Interviewer: The target is a DUF7336 domain-containing protein from a viral metagenome: MAMVYLLVTGEYSDYSVKGVCSTKERAEALVKEYCELRVEEMELNGIPCPPKGYHCFCVGMRLSSGVVDYHERCDRGETPEFDVGPNRIVWTGFARDTRHAIKITNEKRIQELARRDLQGADKLEHF

The starting nanobody, numbered sequentially along its chain, is: QVQLVESGGGLVQPGRSLRLSCAASGYPSSRYYNAWYRQAPGKQRELVASIFKNGLPDYADSVKGRFTISRDNGKNTVYLQMNSLKPEDTAVYYCNVPFPNYWGQGTQVTVSS

Here is the predicted structure of the unmutated complex.
């Protein structure tokens, strides 16, 4: 994973990106020359492109019942991922529409329930 | 290099409160999924609480109404407020970020009269 180093000033409404460096060493050298600059790290190409005809969705679902807690389009450049809480899951990823996103999330829910059943059979946990 | 450091554990009497902190360093995102796990002696590690990227919390049934997870994005720190502590809450508490799978070293919580 390639990283880039943003040179930024200000906060909140005054936040401004002044430049980008390919190495941390160059960014840190510029911060010494321009005292108002700060360095922020960012993954190069960290926001993947959806496949043609797909959009990014975020779906929350109750683990035991499959009830959808919420669903929305992810219009802020969210990275696909699957997060699991004690009693709910959140899936972010690419789907054609809301119905497709919910179907994918439910498949992930079923897989997670199965995984928990195997751990409940006294399997060794990774740590 | 990502590091998670837990703090705030200790020995307390039943019915008292503790606040655990998980400070994160070395990763690029300020908004992330975080989880707290605990492991009592002789038992499997269990997921206790989670906070999702959008701020929505989730709790194990055994701690609902007593524990509160929260996040301070400005400090890259996640908190677990533990109220009305019971002896069965005694465990080592671990902070986790599952992608990539990072863990802290843990902080001991002991609830004993």
């Amino acid at each position: 994973m390639a990283m880039v180093y943003l040179l930024v000033t200000g906060e909140y409404s005054d936040y401004s990106v002044k430049g980008v460096c390919s190495t941390k060493e160059r960014a840190e050298a510029l911060v010494k020359e321009y005292c108002e600059l700060r360095v922020e790290e960012m993954e190069l190409n960290g926001i993947p492109c959806p496949p043609k005809g797909y959009h990014c969705f975020c779906v929350g679902m109750r683990l035991s019942s499959g009830v959808v807690d919420y669903h929305e389009r992810c219009d802020r450049g969210e990275t696909p991922e699957f997060d699991v809480g004690p009693n709910r899951i959140v899936w972010t990823g690419f789907a054609r529409d809301t119905r497709h996103a919910i179907k994918i999330t439910n498949e992930k829910r079923i897989q997670e329930l199965a995984r928990r059943d195997l751990q409940g059979a006294d399997k060794l946990e990774h740590f | 290099q990502v590091q998670l450091v837990e703090s705030g554990g200790g020995l307390v009497q039943p019915g008292r409160s503790l606040r655990l902190s998980c400070a994160a360093s070395g990763y690029p995102s300020s908004r992330y999924y975080n989880a707290w796990y605990r492991q009592a002696p002789g038992k499997q590690r269990e997921l206790v609480a989670s906070i999702f990227k959008n701020g929505l919390p989730d709790y194990a049934d055994s701690v609902k109404g007593r524990f509160t997870i929260s996040r301070d994005n400005g400090k890259n720190t996640v908190y677990l407020q533990m109220n009305s502590l019971k002896p069965e809450d005694t465990a080592v508490y671990y902070c986790n970020v599952p992608f990539p799978n990072y863990w802290g070293q843990g902080t001991q919580v002991t609830v004993s009269s």

All structures and binding outcomes here are predictions, with no experiments behind them.

Does D58R/Y59Q make the complex less stable?

Designer: Yes, far less stable in the prediction. In the binder's CDR2, D58 lies against target residues G85 to R88 and hydrogen-bonds to their backbone at N87 and R88, while Y59's backbone bonds to target N87. The mutant has no reliable pose, so the starting design stays.

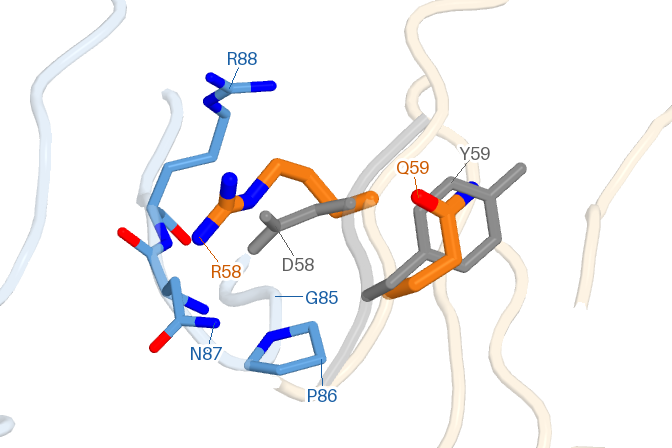
D58R/Y59Q overlaid on the earlier pose, with old side chains gray, new ones orange and target G85 to R88 blue. Dashes in these pictures mark polar contacts in a single prediction; the description keeps to bonds found in a majority of the models.

Interviewer: Does Y33H/F99V help, hurt or do neither?

Designer: It helps predicted binding greatly and becomes the best design so far. In CDR1, H33 keeps tyrosine's contacts with target D83 and V84 but loses its hydrogen bond to V84's backbone. In CDR3, V99 meets target E81, whereas F99 had no steady partner. Binder D58 also gains a salt bridge to target R88. Either mutation could be responsible.

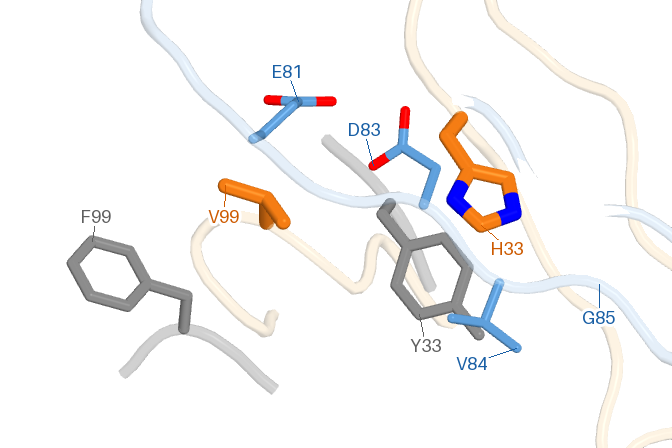
Y33H/F99V beside target E81, D83, V84 and G85.

Interviewer: Where does H33D/P57L stand against the best design so far?

Designer: Far behind, with no dependable modelled pose. Binder H33 rests against target D83 and V84, while P57 only grazes target R88. Aspartate may repel D83, and losing proline may loosen CDR2.

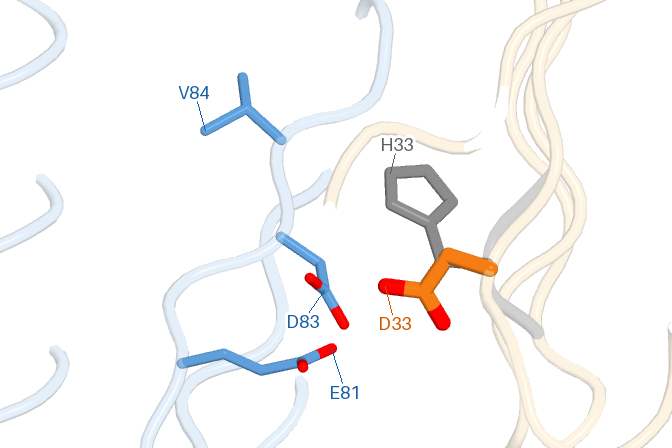
H33D overlaid on the earlier pose, near target E81, D83 and V84.

Interviewer: Is D58M/Y59W worth keeping?

Designer: No, predicted binding declines sharply and the pose is uncertain. Methionine cannot reproduce binder D58's backbone-directed hydrogen bonds or its salt bridge to target R88, which may explain this, though the bulky tryptophan could contribute.

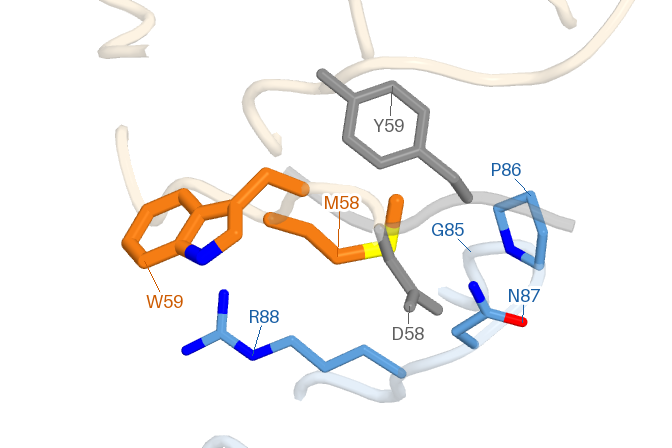
D58M/Y59W beside target G85 to R88.

Interviewer: Sort D58S/V99E: stronger, weaker or unchanged?

Designer: Much weaker, as computed, with no trustworthy placement. Serine is probably too short to replace binder D58, and glutamate at 99 puts negative charge where valine touched target E81.

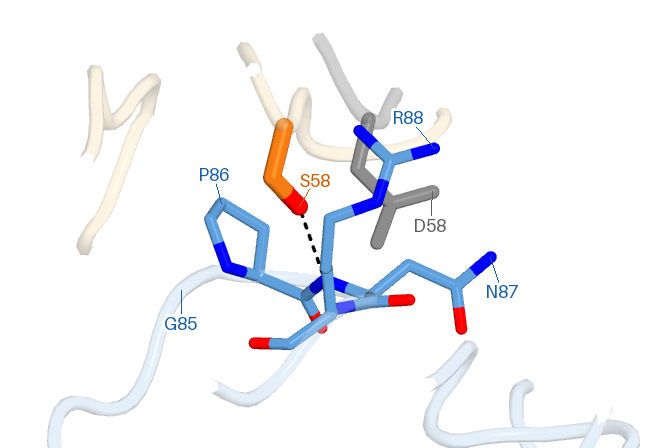
D58S beside target G85 to R88.

Interviewer: Does H33R/K53H destabilize the association?

Designer: Yes, severely in the model, leaving no convincing pose. In CDR2, K53 forms a salt bridge with target E81, which a shorter, mostly neutral histidine is unlikely to preserve. Arginine may also be too long for H33's place against target D83 and V84.

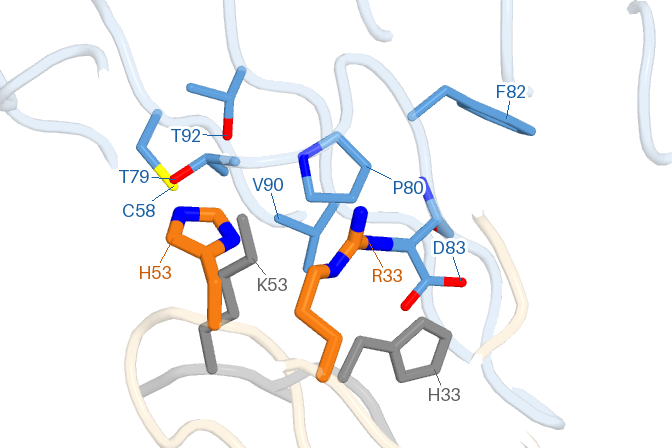
H33R/K53H near target C58, D83, V90 and T92.

Interviewer: How does H33L/L56D rate?

Designer: It hurts predicted binding badly. Binder L33 loses histidine's contacts with target D83 and V84, and position 56 in CDR2 trades contact with target Y70 for a brush with R88. The pose shifts, and the binder also loses its hydrogen bond to Y70 and salt bridge to R88.

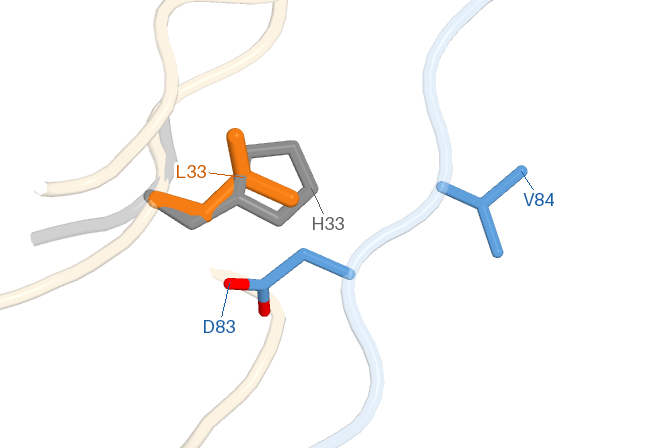
H33L near target D83 and V84, with the old binder overlaid on the new pose.

Interviewer: Where does S30R/N54D stand?

Designer: Ahead in the prediction, making it the best design so far. In CDR1, R30 forms a salt bridge to target E81, where serine had no lasting contact. In CDR2, D54 gives up asparagine's hydrogen bond to target Y70 but rests against it and pairs with target R88. Binder L56 moves onto R88, and D58's salt bridge switches to target R62. Better charge matching plausibly helps, though the mutations' shares are unknown.

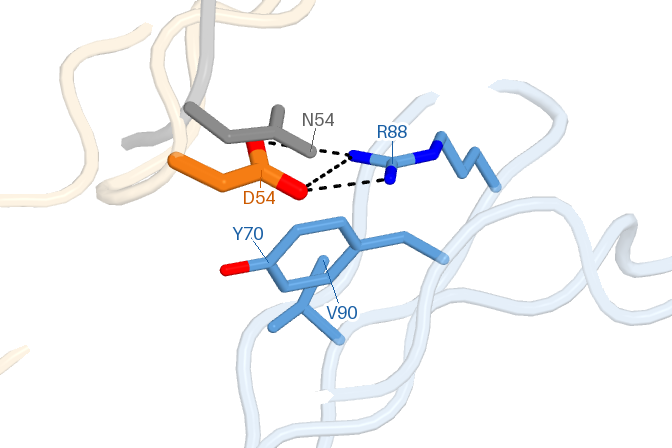
N54D beside target Y70, R88 and V90.

Interviewer: Would F52T/K53N be worth adopting?

Designer: No, computed binding falls steeply, without a credible pose. In CDR2, F52 touches target D83, V84, G85, R88 and V90, a surface threonine probably cannot cover. Asparagine also lacks the charge and reach with which K53 engages target E81 and T92.

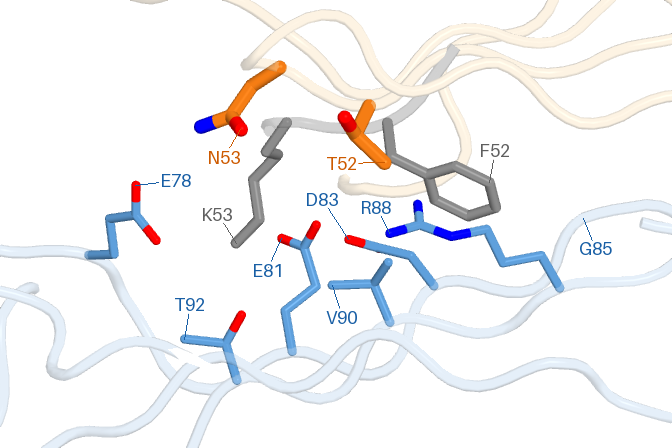
F52T/K53N overlaid on the earlier pose, near target E81, D83, R88, V90 and T92.

Interviewer: Is R30K/L56I stronger, weaker or unchanged?

Designer: About unchanged in the model, so it is not carried forward. Binder I56 touches target R88 as leucine did. K30 loses arginine's salt bridge to target E81, suggesting that this bridge is dispensable.

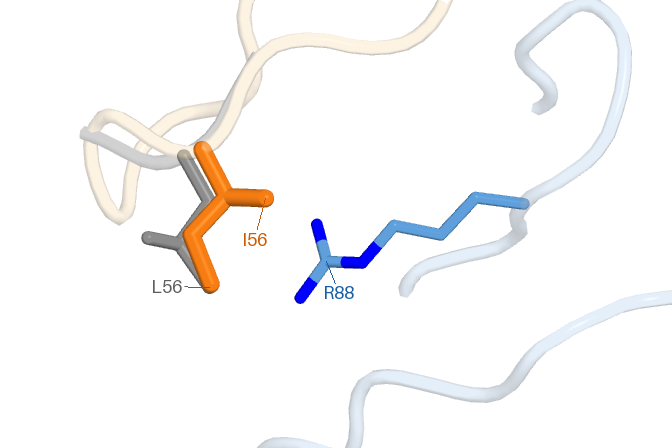
L56I beside target R88.

Interviewer: Does Y27F/Y59N make the association less stable?

Designer: No, it is predicted to be more stable and becomes the best design so far. In CDR1, Y27 skims target E40, while F27 has no steady partner. Binder N59 retains the backbone hydrogen bond to target N87. These contacts do not explain the gain.

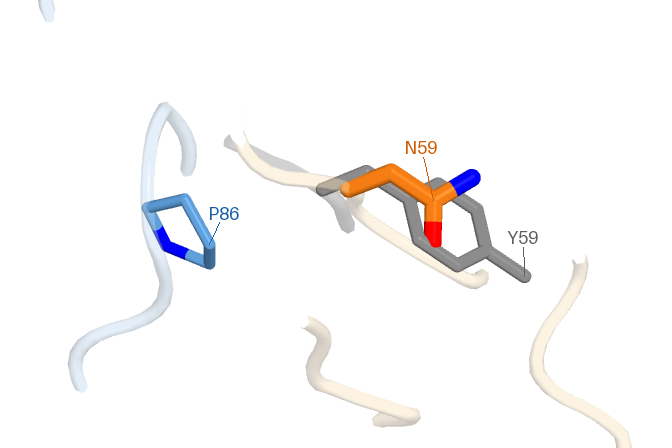
Y59N beside target P86.

Interviewer: Is P28K/K53R helpful, harmful or neutral?

Designer: Harmful to predicted binding. Binder R53 keeps lysine's contacts with target C58, E81 and T92 and adds a hydrogen bond to T79's backbone, so the contacts offer no clear cause. Neither residue at 28 engages the target, but proline may help shape CDR1.

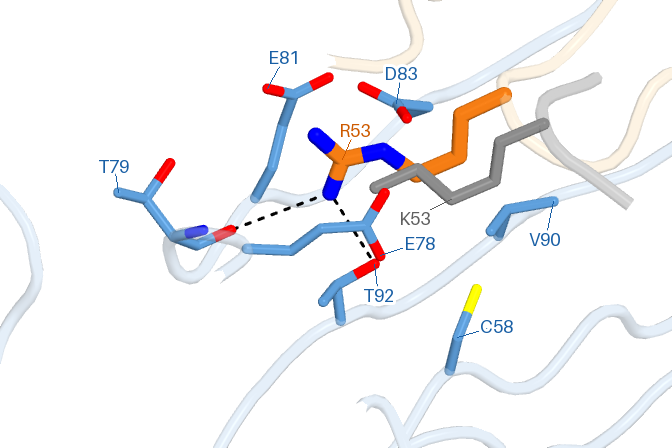
K53R near target C58, T79, E81 and T92.

Interviewer: Where does R31Y/F52N stand?

Designer: Far behind, with no reliable computed pose. In CDR1, R31 forms salt bridges with target E72 and E78, despite the nearby positive R76. Tyrosine removes that charge, while asparagine removes binder F52's broadly contacting ring. Either loss could be costly.

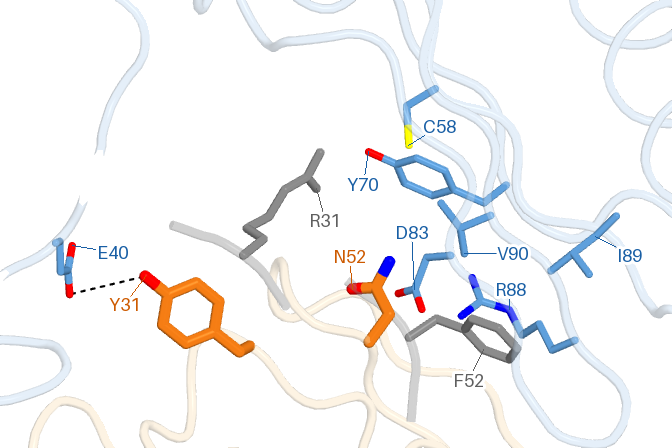
R31Y/F52N near target Y70, D83, R88 and V90.

Interviewer: Is H33N/D58I worth keeping?

Designer: No, expected binding drops greatly and the placement is unresolved. Isoleucine's side chain cannot make binder D58's salt bridge to target R62 or its hydrogen bonds to N87 and R88. Asparagine may also weaken H33's contact with target D83.

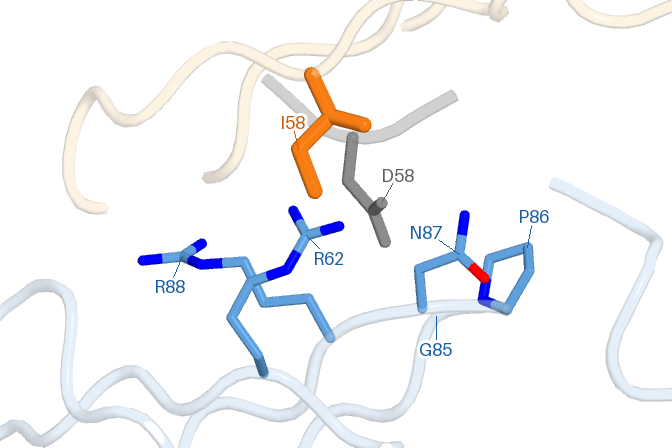
D58I beside target R62 and G85 to R88.

Interviewer: Sort R31T/K53W: stronger, weaker or unchanged?

Designer: Much weaker in the prediction, with a shifted pose. Binder T31 loses the salt bridges to target E72 and E78. W53 lies against target C58, Y70 and V90 but gives up lysine's bonds to E81 and T92. The added nonpolar contact apparently cannot compensate.

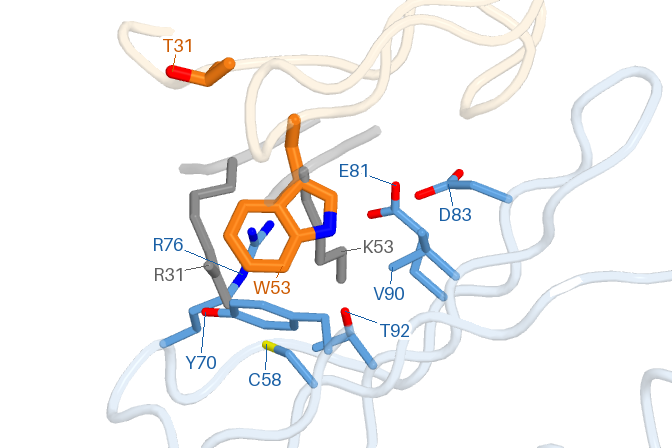
R31T/K53W near target C58, Y70, R76, E81 and V90.

Interviewer: Does H33Y/D54N make the complex less stable?

Designer: Yes, modelled stability falls. These reversions restore hydrogen bonds to target V84 and Y70, but remove binder D54's salt bridge to target R88. Binder R30 and R31 also lose their bridges to target E81 and E72, respectively. Together, those charge pairs may outweigh the recovered bonds.

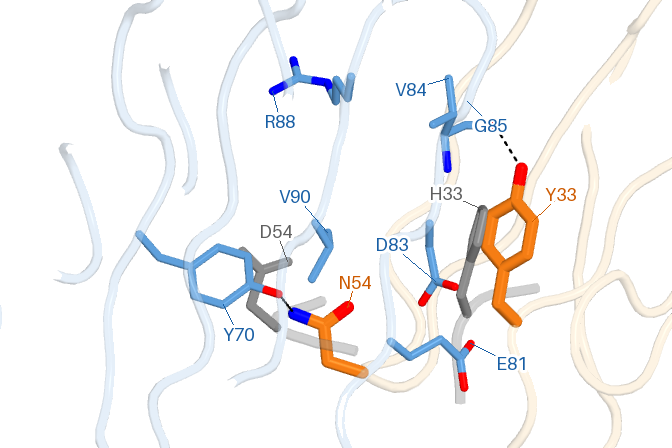
H33Y/D54N near target Y70, D83, V84 and R88.

Interviewer: How does R31Y/S50D rate?

Designer: It hurts predicted binding greatly, leaving no dependable pose. Tyrosine cannot keep binder R31's salt bridges to target E72 and E78. In CDR2, S50 lightly touches target V84, G85 and P86, where aspartate might bury an unpaired charge.

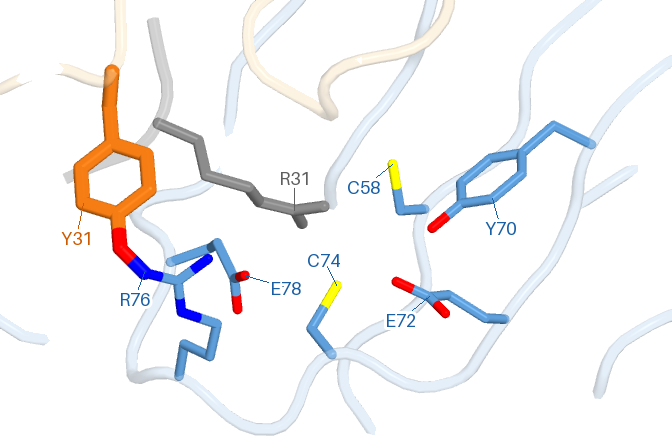
R31Y near target E72, R76 and E78.

Interviewer: Which design is best overall?

Designer: The one carrying Y27F/S30R/Y33H/N54D/Y59N/F99V, predicted to bind far better than the start, with a confidently modelled interface: QVQLVESGGGLVQPGRSLRLSCAASGFPSRRYHNAWYRQAPGKQRELVASIFKDGLPDNADSVKGRFTISRDNGKNTVYLQMNSLKPEDTAVYYCNVPVPNYWGQGTQVTVSS

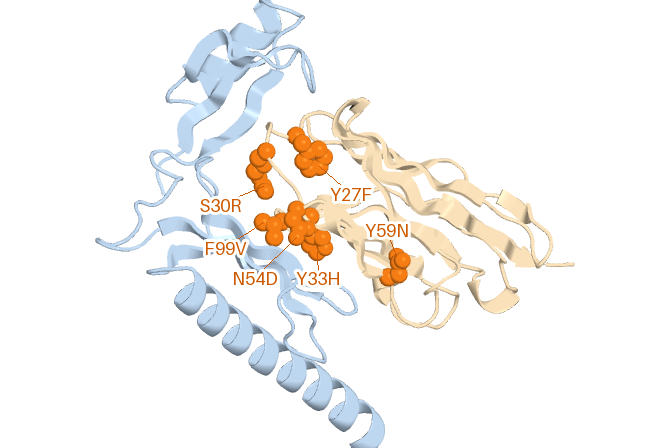
The final complex, with the target pale blue, the binder pale orange and side chains differing from the start as orange spheres.

Interviewer: What does this target want from a binder?

Designer: The predictions favor an interface centred on CDR2. It has an aromatic F52 across the target's strands, a positive K53 for target E81, a negative D54 for target R88, and leucine or isoleucine at 56. A short, acidic D58 holds target R62 and the backbone of N87 and R88. In CDR1, they favor a positive R31 facing target E72 and E78, and histidine at 33 beside target D83. A compact V99 in CDR3 meets target E81, while framework L47, A60 and D61 support the target's loop from G85 to N87.

They disfavor replacing binder D58 or K53, shrinking F52, neutralizing R31, or putting acids at 33, 50, 56 or 99. Because every design changes two residues together, each single-position preference remains an inference.